Editing a nanobody against a Jiangella nuclear transport factor 2 family protein

The target is a nuclear transport factor 2 family protein from Jiangella, possibly a single domain of it.

Target sequence: MRQPEPVTVPDPATVDGGDPTAVAVAALTAAYSFDTAHDASSADAMDRAQTWLAAPYDSSAYDLDGLRQDVERDWERWSQHQAFASINGIEPHTTDVDTPDTATRAERRFYVRMTPIGRDAWNGPLVEHQWFAFLERASAGDPWRVVGLQTPLAHR

Starting nanobody, numbered sequentially along the chain: QVQLQESGGGLVQAGDSLRLSCAASGRISKLYTMGWFRQAPGKEREFVAASVVFSKYADSVKGRFTISRNNAKNTVYLQMNSLKPEDTAVYYCVAARIYVVNSDPRPSNFDYWGQGTQVTVSS

Backbone model:
Amino acid sequence: MRQPEPVTVPDPATVDGGDPTAVAVAALTAAYSFDTAHDASSADAMDRAQTWLAAPYDSSAYDLDGLRQDVERDWERWSQHQAFASINGIEPHTTDVDTPDTATRAERRFYVRMTPIGRDAWNGPLVEHQWFAFLERASAGDPWRVVGLQTPLAHR
Amino acid sequence: QVQLQESGGGLVQAGDSLRLSCAASGRISKLYTMGWFRQAPGKEREFVAASVVFSKYADSVKGRFTISRNNAKNTVYLQMNSLKPEDTAVYYCVAARIYVVNSDPRPSNFDYWGQGTQVTVSS
């Protein structure tokens, strides 16, 4: 049977900071990189995501601390299975009425589907999130940073 | 549909460099991931590299291979430096309609496959 693997946290040196989509995908990928076999707590994934955020991950601009708290509530159970968050990919959610980028502001939408996967036979329940990502930079030519991350379905 | 065409394969000596190219044609507007798999004789297909919005590599090629992408041409490139005999394989261009972020991407993560180009590295 094929064993799924945790997500790869992007190396900041490989992420094109001039591309707001790249920055948003990197932030979400890192934020979902929970792995109880290697992390001390759910905060480790958030610390990995911090590189792409304009403010601390637990500020009110981000629903990331809500995601972290949901995983932290189950951290002991995940740890008993050496579990990690398994996602297949990050699915872009585009519409014909998407807000156009400006030189300093961008918005992106994604679906993320996560299943906790134990390194034994255990699986946790599927969780689906829709993320609205808001990005800014000081001027054209500066790197983008995520200034907001909101998920209306899972973390109020 | 989408067609992927590899080029740039060949026979080289250990230590040499080679650059592979893969051009996508057809209905290509949403190829969010492009990358490379390889298959040596008698072995399973294995992941080499992918360009998502960031580059990712198999451990066996990190530091030697570089993936790059030209979105205007819908072309992905694999620069292979310091080639070794164990790099001998058919190299397949792959593409997906999502951002593939798995640490060990599987063949099933990719919607489109090229026909492959042979790379042979002699000792």

All structures and binding effects here are computed predictions, not measurements.

The first step, D104S in the binder's CDR3, is a predicted loss for binding. D104 lies against E5 in the target's N-terminal loop, placing like charges close together. Serine removes that repulsion, yet the variant cannot be placed reliably on the target. Dropping the charge is not enough, perhaps because serine is too short to keep the contact.

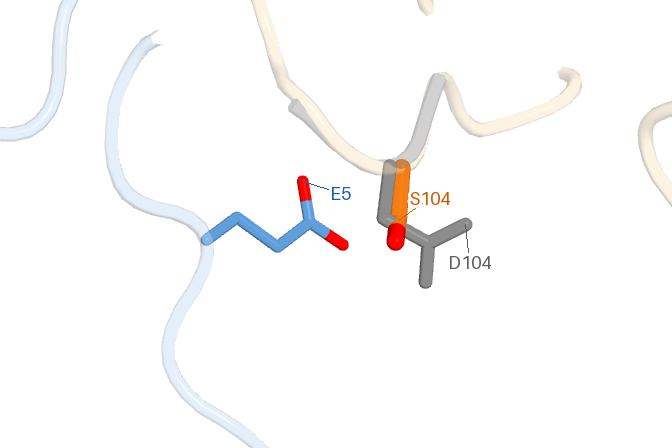
Binder edit D104S beside target E5, with the old side chain in gray, the new one in orange and target residues in blue. The close-ups each come from a single predicted structure, whose polar contacts are dashed; the text follows the consensus of the predictions, so the two can differ.

In the modelling, Y32N+Y99W appears to compromise binding. Y32 in CDR1 rests on target P92. Y99 in CDR3 nestles among the target's helix residues T21 and V25 and strand residues I90, P92 and F110, with a backbone hydrogen bond to I90. The edits remove one ring and enlarge the other around the same proline. No dependable pose results, and either edit could be responsible.

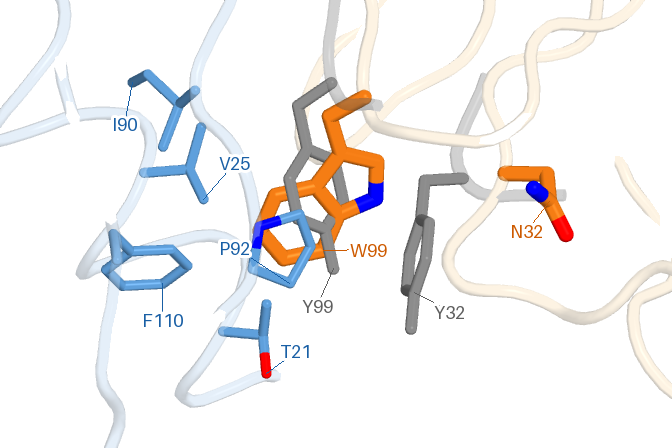
Y32N+Y99W overlaid on the earlier pose, with target T21, V25, I90, P92 and F110.

With F54Y in CDR2, the binder is predicted to be on par with the running best, still the starting design. Phenylalanine touches target P10 and V15, while tyrosine keeps P10 and exchanges V15 for T14. The added hydroxyl seems to be tolerated without offering an advantage, and the edit is not kept.

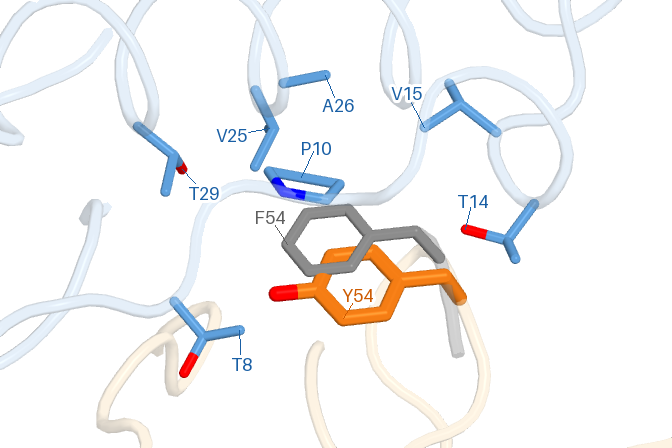
F54Y with target P10, T14, V15 and nearby residues.

S55Q+Y99M is a computed loss for binding. S55 in CDR2 has no lasting contact to give up, whereas methionine replaces the binder's well-surrounded Y99 ring with a flexible chain. The complex becomes too uncertain to read. Losing the ring is a plausible cause, but the paired edits leave that unproven.

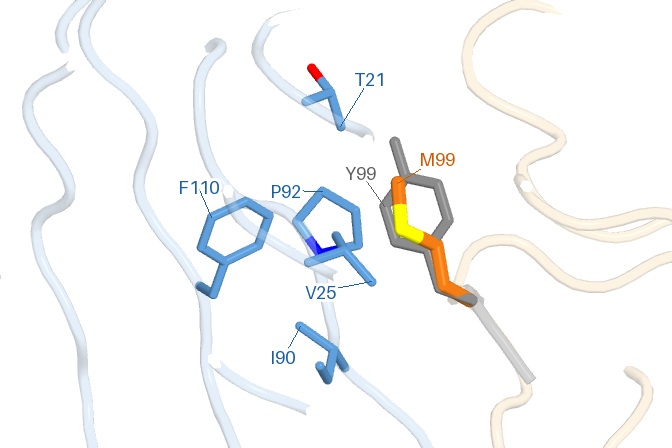
Y99M with target T21, V25, I90, P92 and F110.

The predictions suggest that V53Q+S108V weakens binding. V53 in CDR2 sits against A22 and V25 on a target helix, while S108 in CDR3 has no regular partner. The variant finds no convincing placement. A polar amide may suit that nonpolar patch poorly, though a cost from S108V cannot be excluded.

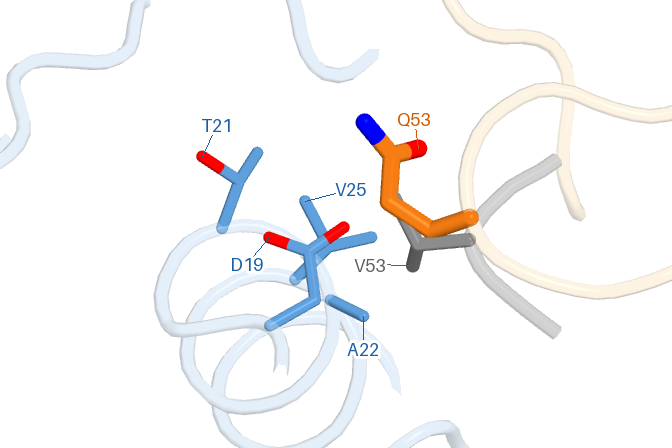
V53Q with target D19, T21, A22 and V25.

K56Q+D104N is expected to make a better binder than the running best. In CDR2, K56 only grazes target T8, but glutamine settles against it and forms a hydrogen bond. In CDR3, asparagine keeps the contact with target E5, offering nearly the shape of aspartate without its charge. Both changes make chemical sense, although this step cannot divide the credit, and binder Y99 loses touch with target F110. The pair is carried forward.

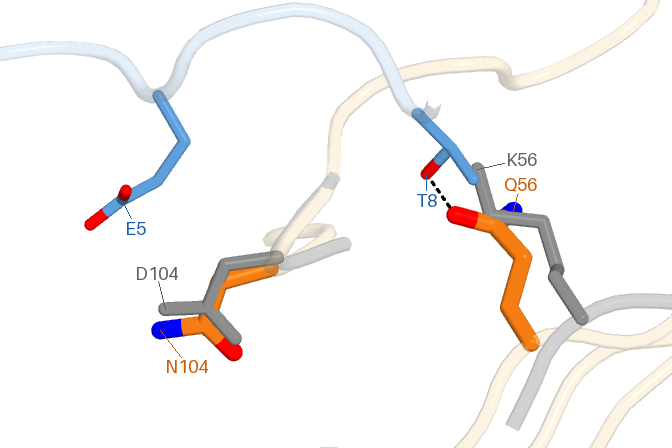
K56Q+D104N with target T8 and E5.

I98S+N104R, both in CDR3, is a predicted loss for binding. Serine keeps isoleucine's contact with target E91 and adds G89. Arginine lies against target E5 but forms no salt bridge, despite the opposite charges. Some contacts appear elsewhere, including a hydrogen bond from binder N109 to the backbone of target N88, but binder Q56 and V101 lose hydrogen bonds to target T8. That loosening may outweigh the additions.

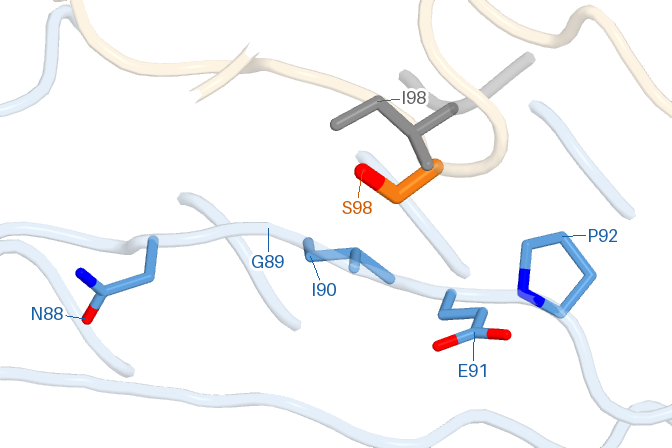
I98S beside the target strand from N88 to P92.

In the modelling, V101K appears to compromise binding severely. This CDR3 valine fits among target V7, T29 and I87, while its backbone hydrogen-bonds to T8. With lysine, no credible pose emerges. A long, charged side chain probably cannot be accommodated in this largely nonpolar spot.

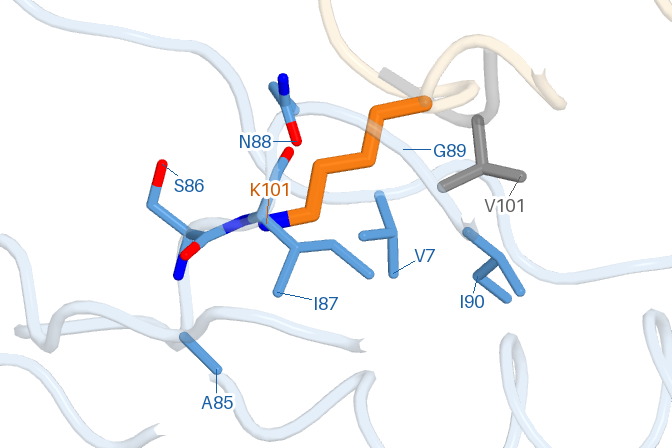
V101K overlaid on the earlier pose, with target V7 and A85 through I90.

N109D in CDR3 gives a predicted improvement over the running best. Asparagine merely brushes target N88, and aspartate has no persistent target contact at all. The new interactions lie elsewhere: binder V101 reaches target I90, and binder N102 and N104 hydrogen-bond to target S86 and E5, respectively. The edit may help indirectly by settling the loop, since its own contacts do not explain the gain. It is kept.

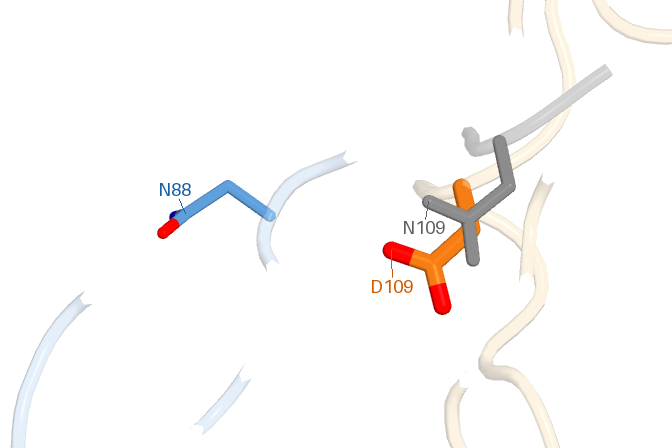
N109D near target N88.

V101S is a large computed loss for binding. In the running best, the valine lies against target T29, I87 and I90, and serine leaves the binder without a well-defined placement. With both a long charged residue and a small polar one faring badly, the position seems to need compact hydrophobic bulk.

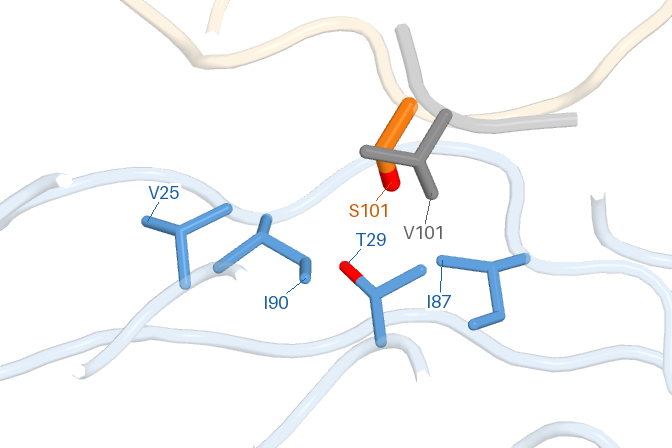
V101S with target V25, T29, I87 and I90.

The predictions indicate that Y99W+S103G sharply weakens binding. Tryptophan retains the tyrosine's contacts and also reaches target F110. Glycine keeps the backbone-to-backbone hydrogen bond with target P6, but lacks the hydroxyl through which serine also binds that residue's backbone. Binder N104 loses its hydrogen bond to target E5, and binder R106 leaves target P4. A floppier CDR3 could explain this, though the tryptophan may contribute.

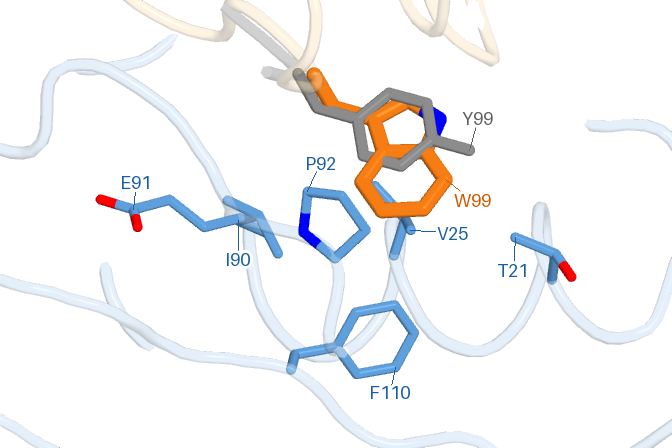
Y99W with target T21, V25, I90, E91, P92 and F110.

With R106K in CDR3, the binder is expected to be poorer than the running best. Arginine lies along target R2 and P4, whereas lysine keeps only R2. Nearby, binder N104 loses its hydrogen bonds to target R2 and E5. Since the charge is unchanged, arginine's reach and flat guanidinium group are probably what help hold the target's N-terminal loop.

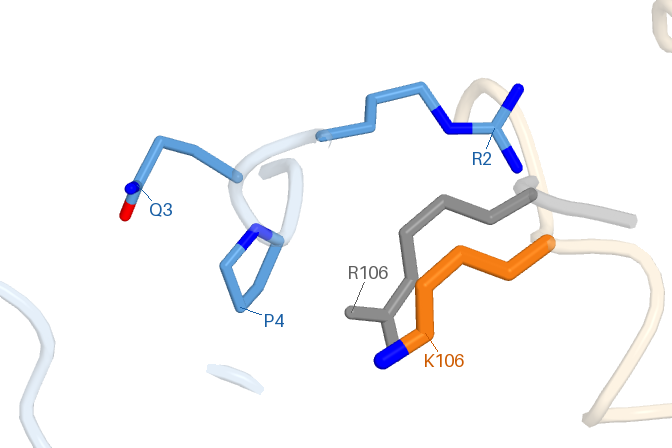
R106K with target R2, Q3 and P4.

V53I+F54S is a predicted gain for binding. Isoleucine keeps valine's contacts with target A22 and V25 and extends to A26 and P10. Serine gives up the phenylalanine's contact with P10 and touches target T14 instead. The larger residue at 53 may fill the nonpolar patch better while its smaller neighbor makes room, but neither edit is tested alone. Both join the running best.

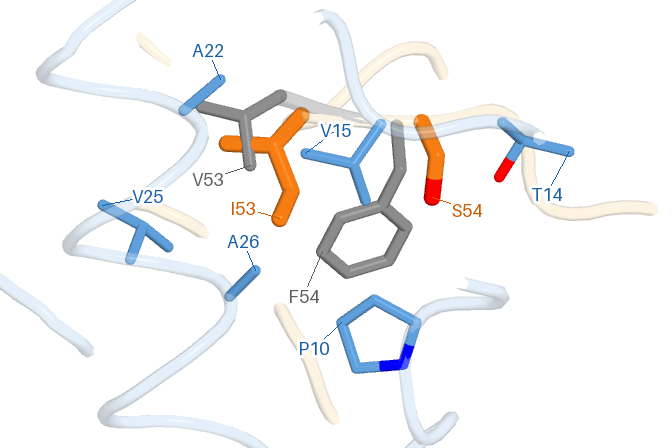
V53I+F54S with target P10, T14, V15, A22, V25 and A26.

In the modelling, N102I appears to compromise binding heavily. This CDR3 asparagine hydrogen-bonds to target S86 and to the backbone of I87. Isoleucine's side chain can do neither, and it only skims I87 and the target stretch from E5 to T8. Binder V101 gains target V7, but binder Q56 and N104 lose hydrogen bonds and Y99 loses its packing against target I90. The amide seems to be an anchor on which other contacts depend.

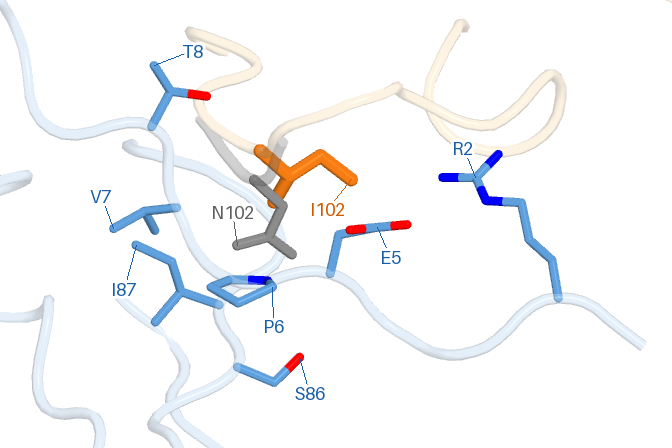
N102I with target R2, E5 through T8, S86 and I87.

I98T+Y99W is expected to make a poorer binder than the running best. Threonine keeps target E91 and adds G89 and I90, while tryptophan again adds target F110 to the tyrosine's contacts. The contacts do not explain the decline, and they show that touching more residues need not improve a prediction.

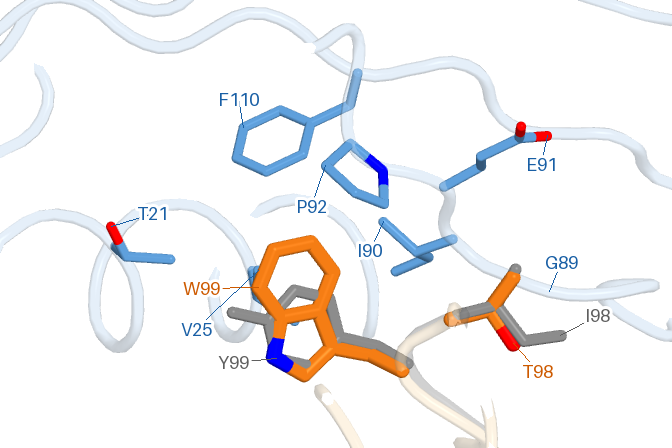
I98T+Y99W with target T21, V25, G89 through P92 and F110.

N104D, which restores the starting residue, is a large computed loss for binding. Asparagine hydrogen-bonds to target E5 and, through a backbone bond, to R2. Aspartate gains a salt bridge with R2 but again brings negative charge next to E5. Binder N102 also loses its hydrogen bonds to target S86 and I87, and R106 loses target P4. This lone edit supports the value of asparagine here, and suggests that the salt bridge cannot pay for the repulsion and lost bonds.

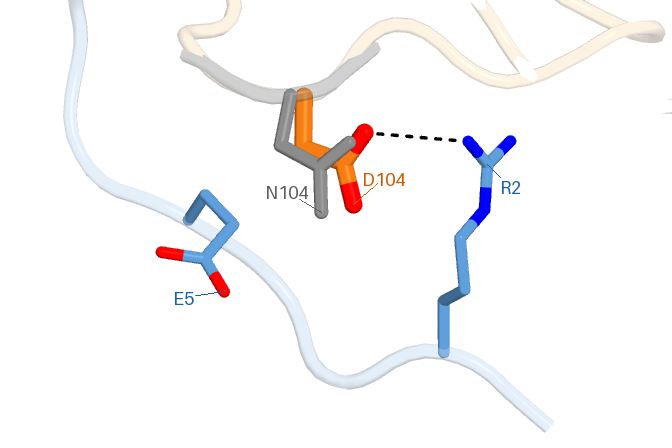
N104D with target R2 and E5.

The predictions suggest that R97E+Y99I greatly weakens binding. R97 in CDR3 has only a glancing contact with target P92, and glutamate reverses its charge. Isoleucine removes the aromatic ring that spans target T21, V25, I90 and P92. The variant has no trustworthy pose, so the two effects cannot be separated.

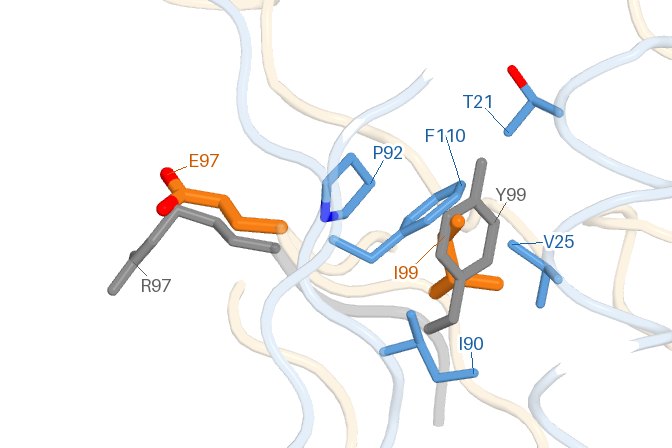
R97E+Y99I with target T21, V25, I90, P92 and F110.

The best design overall carries V53I+F54S+K56Q+D104N+N109D. It is predicted to bind far better than the starting nanobody, and its interface is modelled with confidence.

Final sequence: QVQLQESGGGLVQAGDSLRLSCAASGRISKLYTMGWFRQAPGKEREFVAASVISSQYADSVKGRFTISRNNAKNTVYLQMNSLKPEDTAVYYCVAARIYVVNSNPRPSDFDYWGQGTQVTVSS

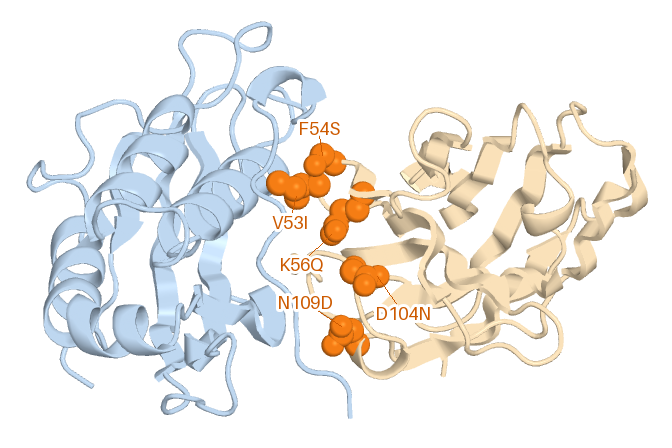
The final complex, with the target in pale blue, the binder in pale orange and the changed side chains as orange spheres.

For this target, the predictions favor a CDR3 that bridges the N-terminal loop and the strand from S86 to P92. The clearest preferences in the binder are a compact hydrophobic valine at 101, against target T29 and I87; asparagine at 102, bonding to target S86 and I87; a neutral asparagine at 104, beside target E5; and arginine at 106, along target R2 and P4. Aspartate at 109 appears to help without a steady contact of its own.

Evidence from paired edits is less direct. It favors keeping binder Y99 between the target's helix and strand, along with Y32, I98 and the hydrogen-bonding S103. In CDR2 it favors isoleucine at 53 on the target's nonpolar helix face, combined with a small serine at 54, and glutamine at 56 to bond with target T8.

The predictions argue against lysine or serine at binder position 101, a hydrophobic replacement at 102, aspartate or serine at 104, and lysine at 106. Every variant that replaces Y99 also fares worse, though always alongside another edit. Extra contacts are a poor trade when they cost the hydrogen bonds that hold CDR3 to the target.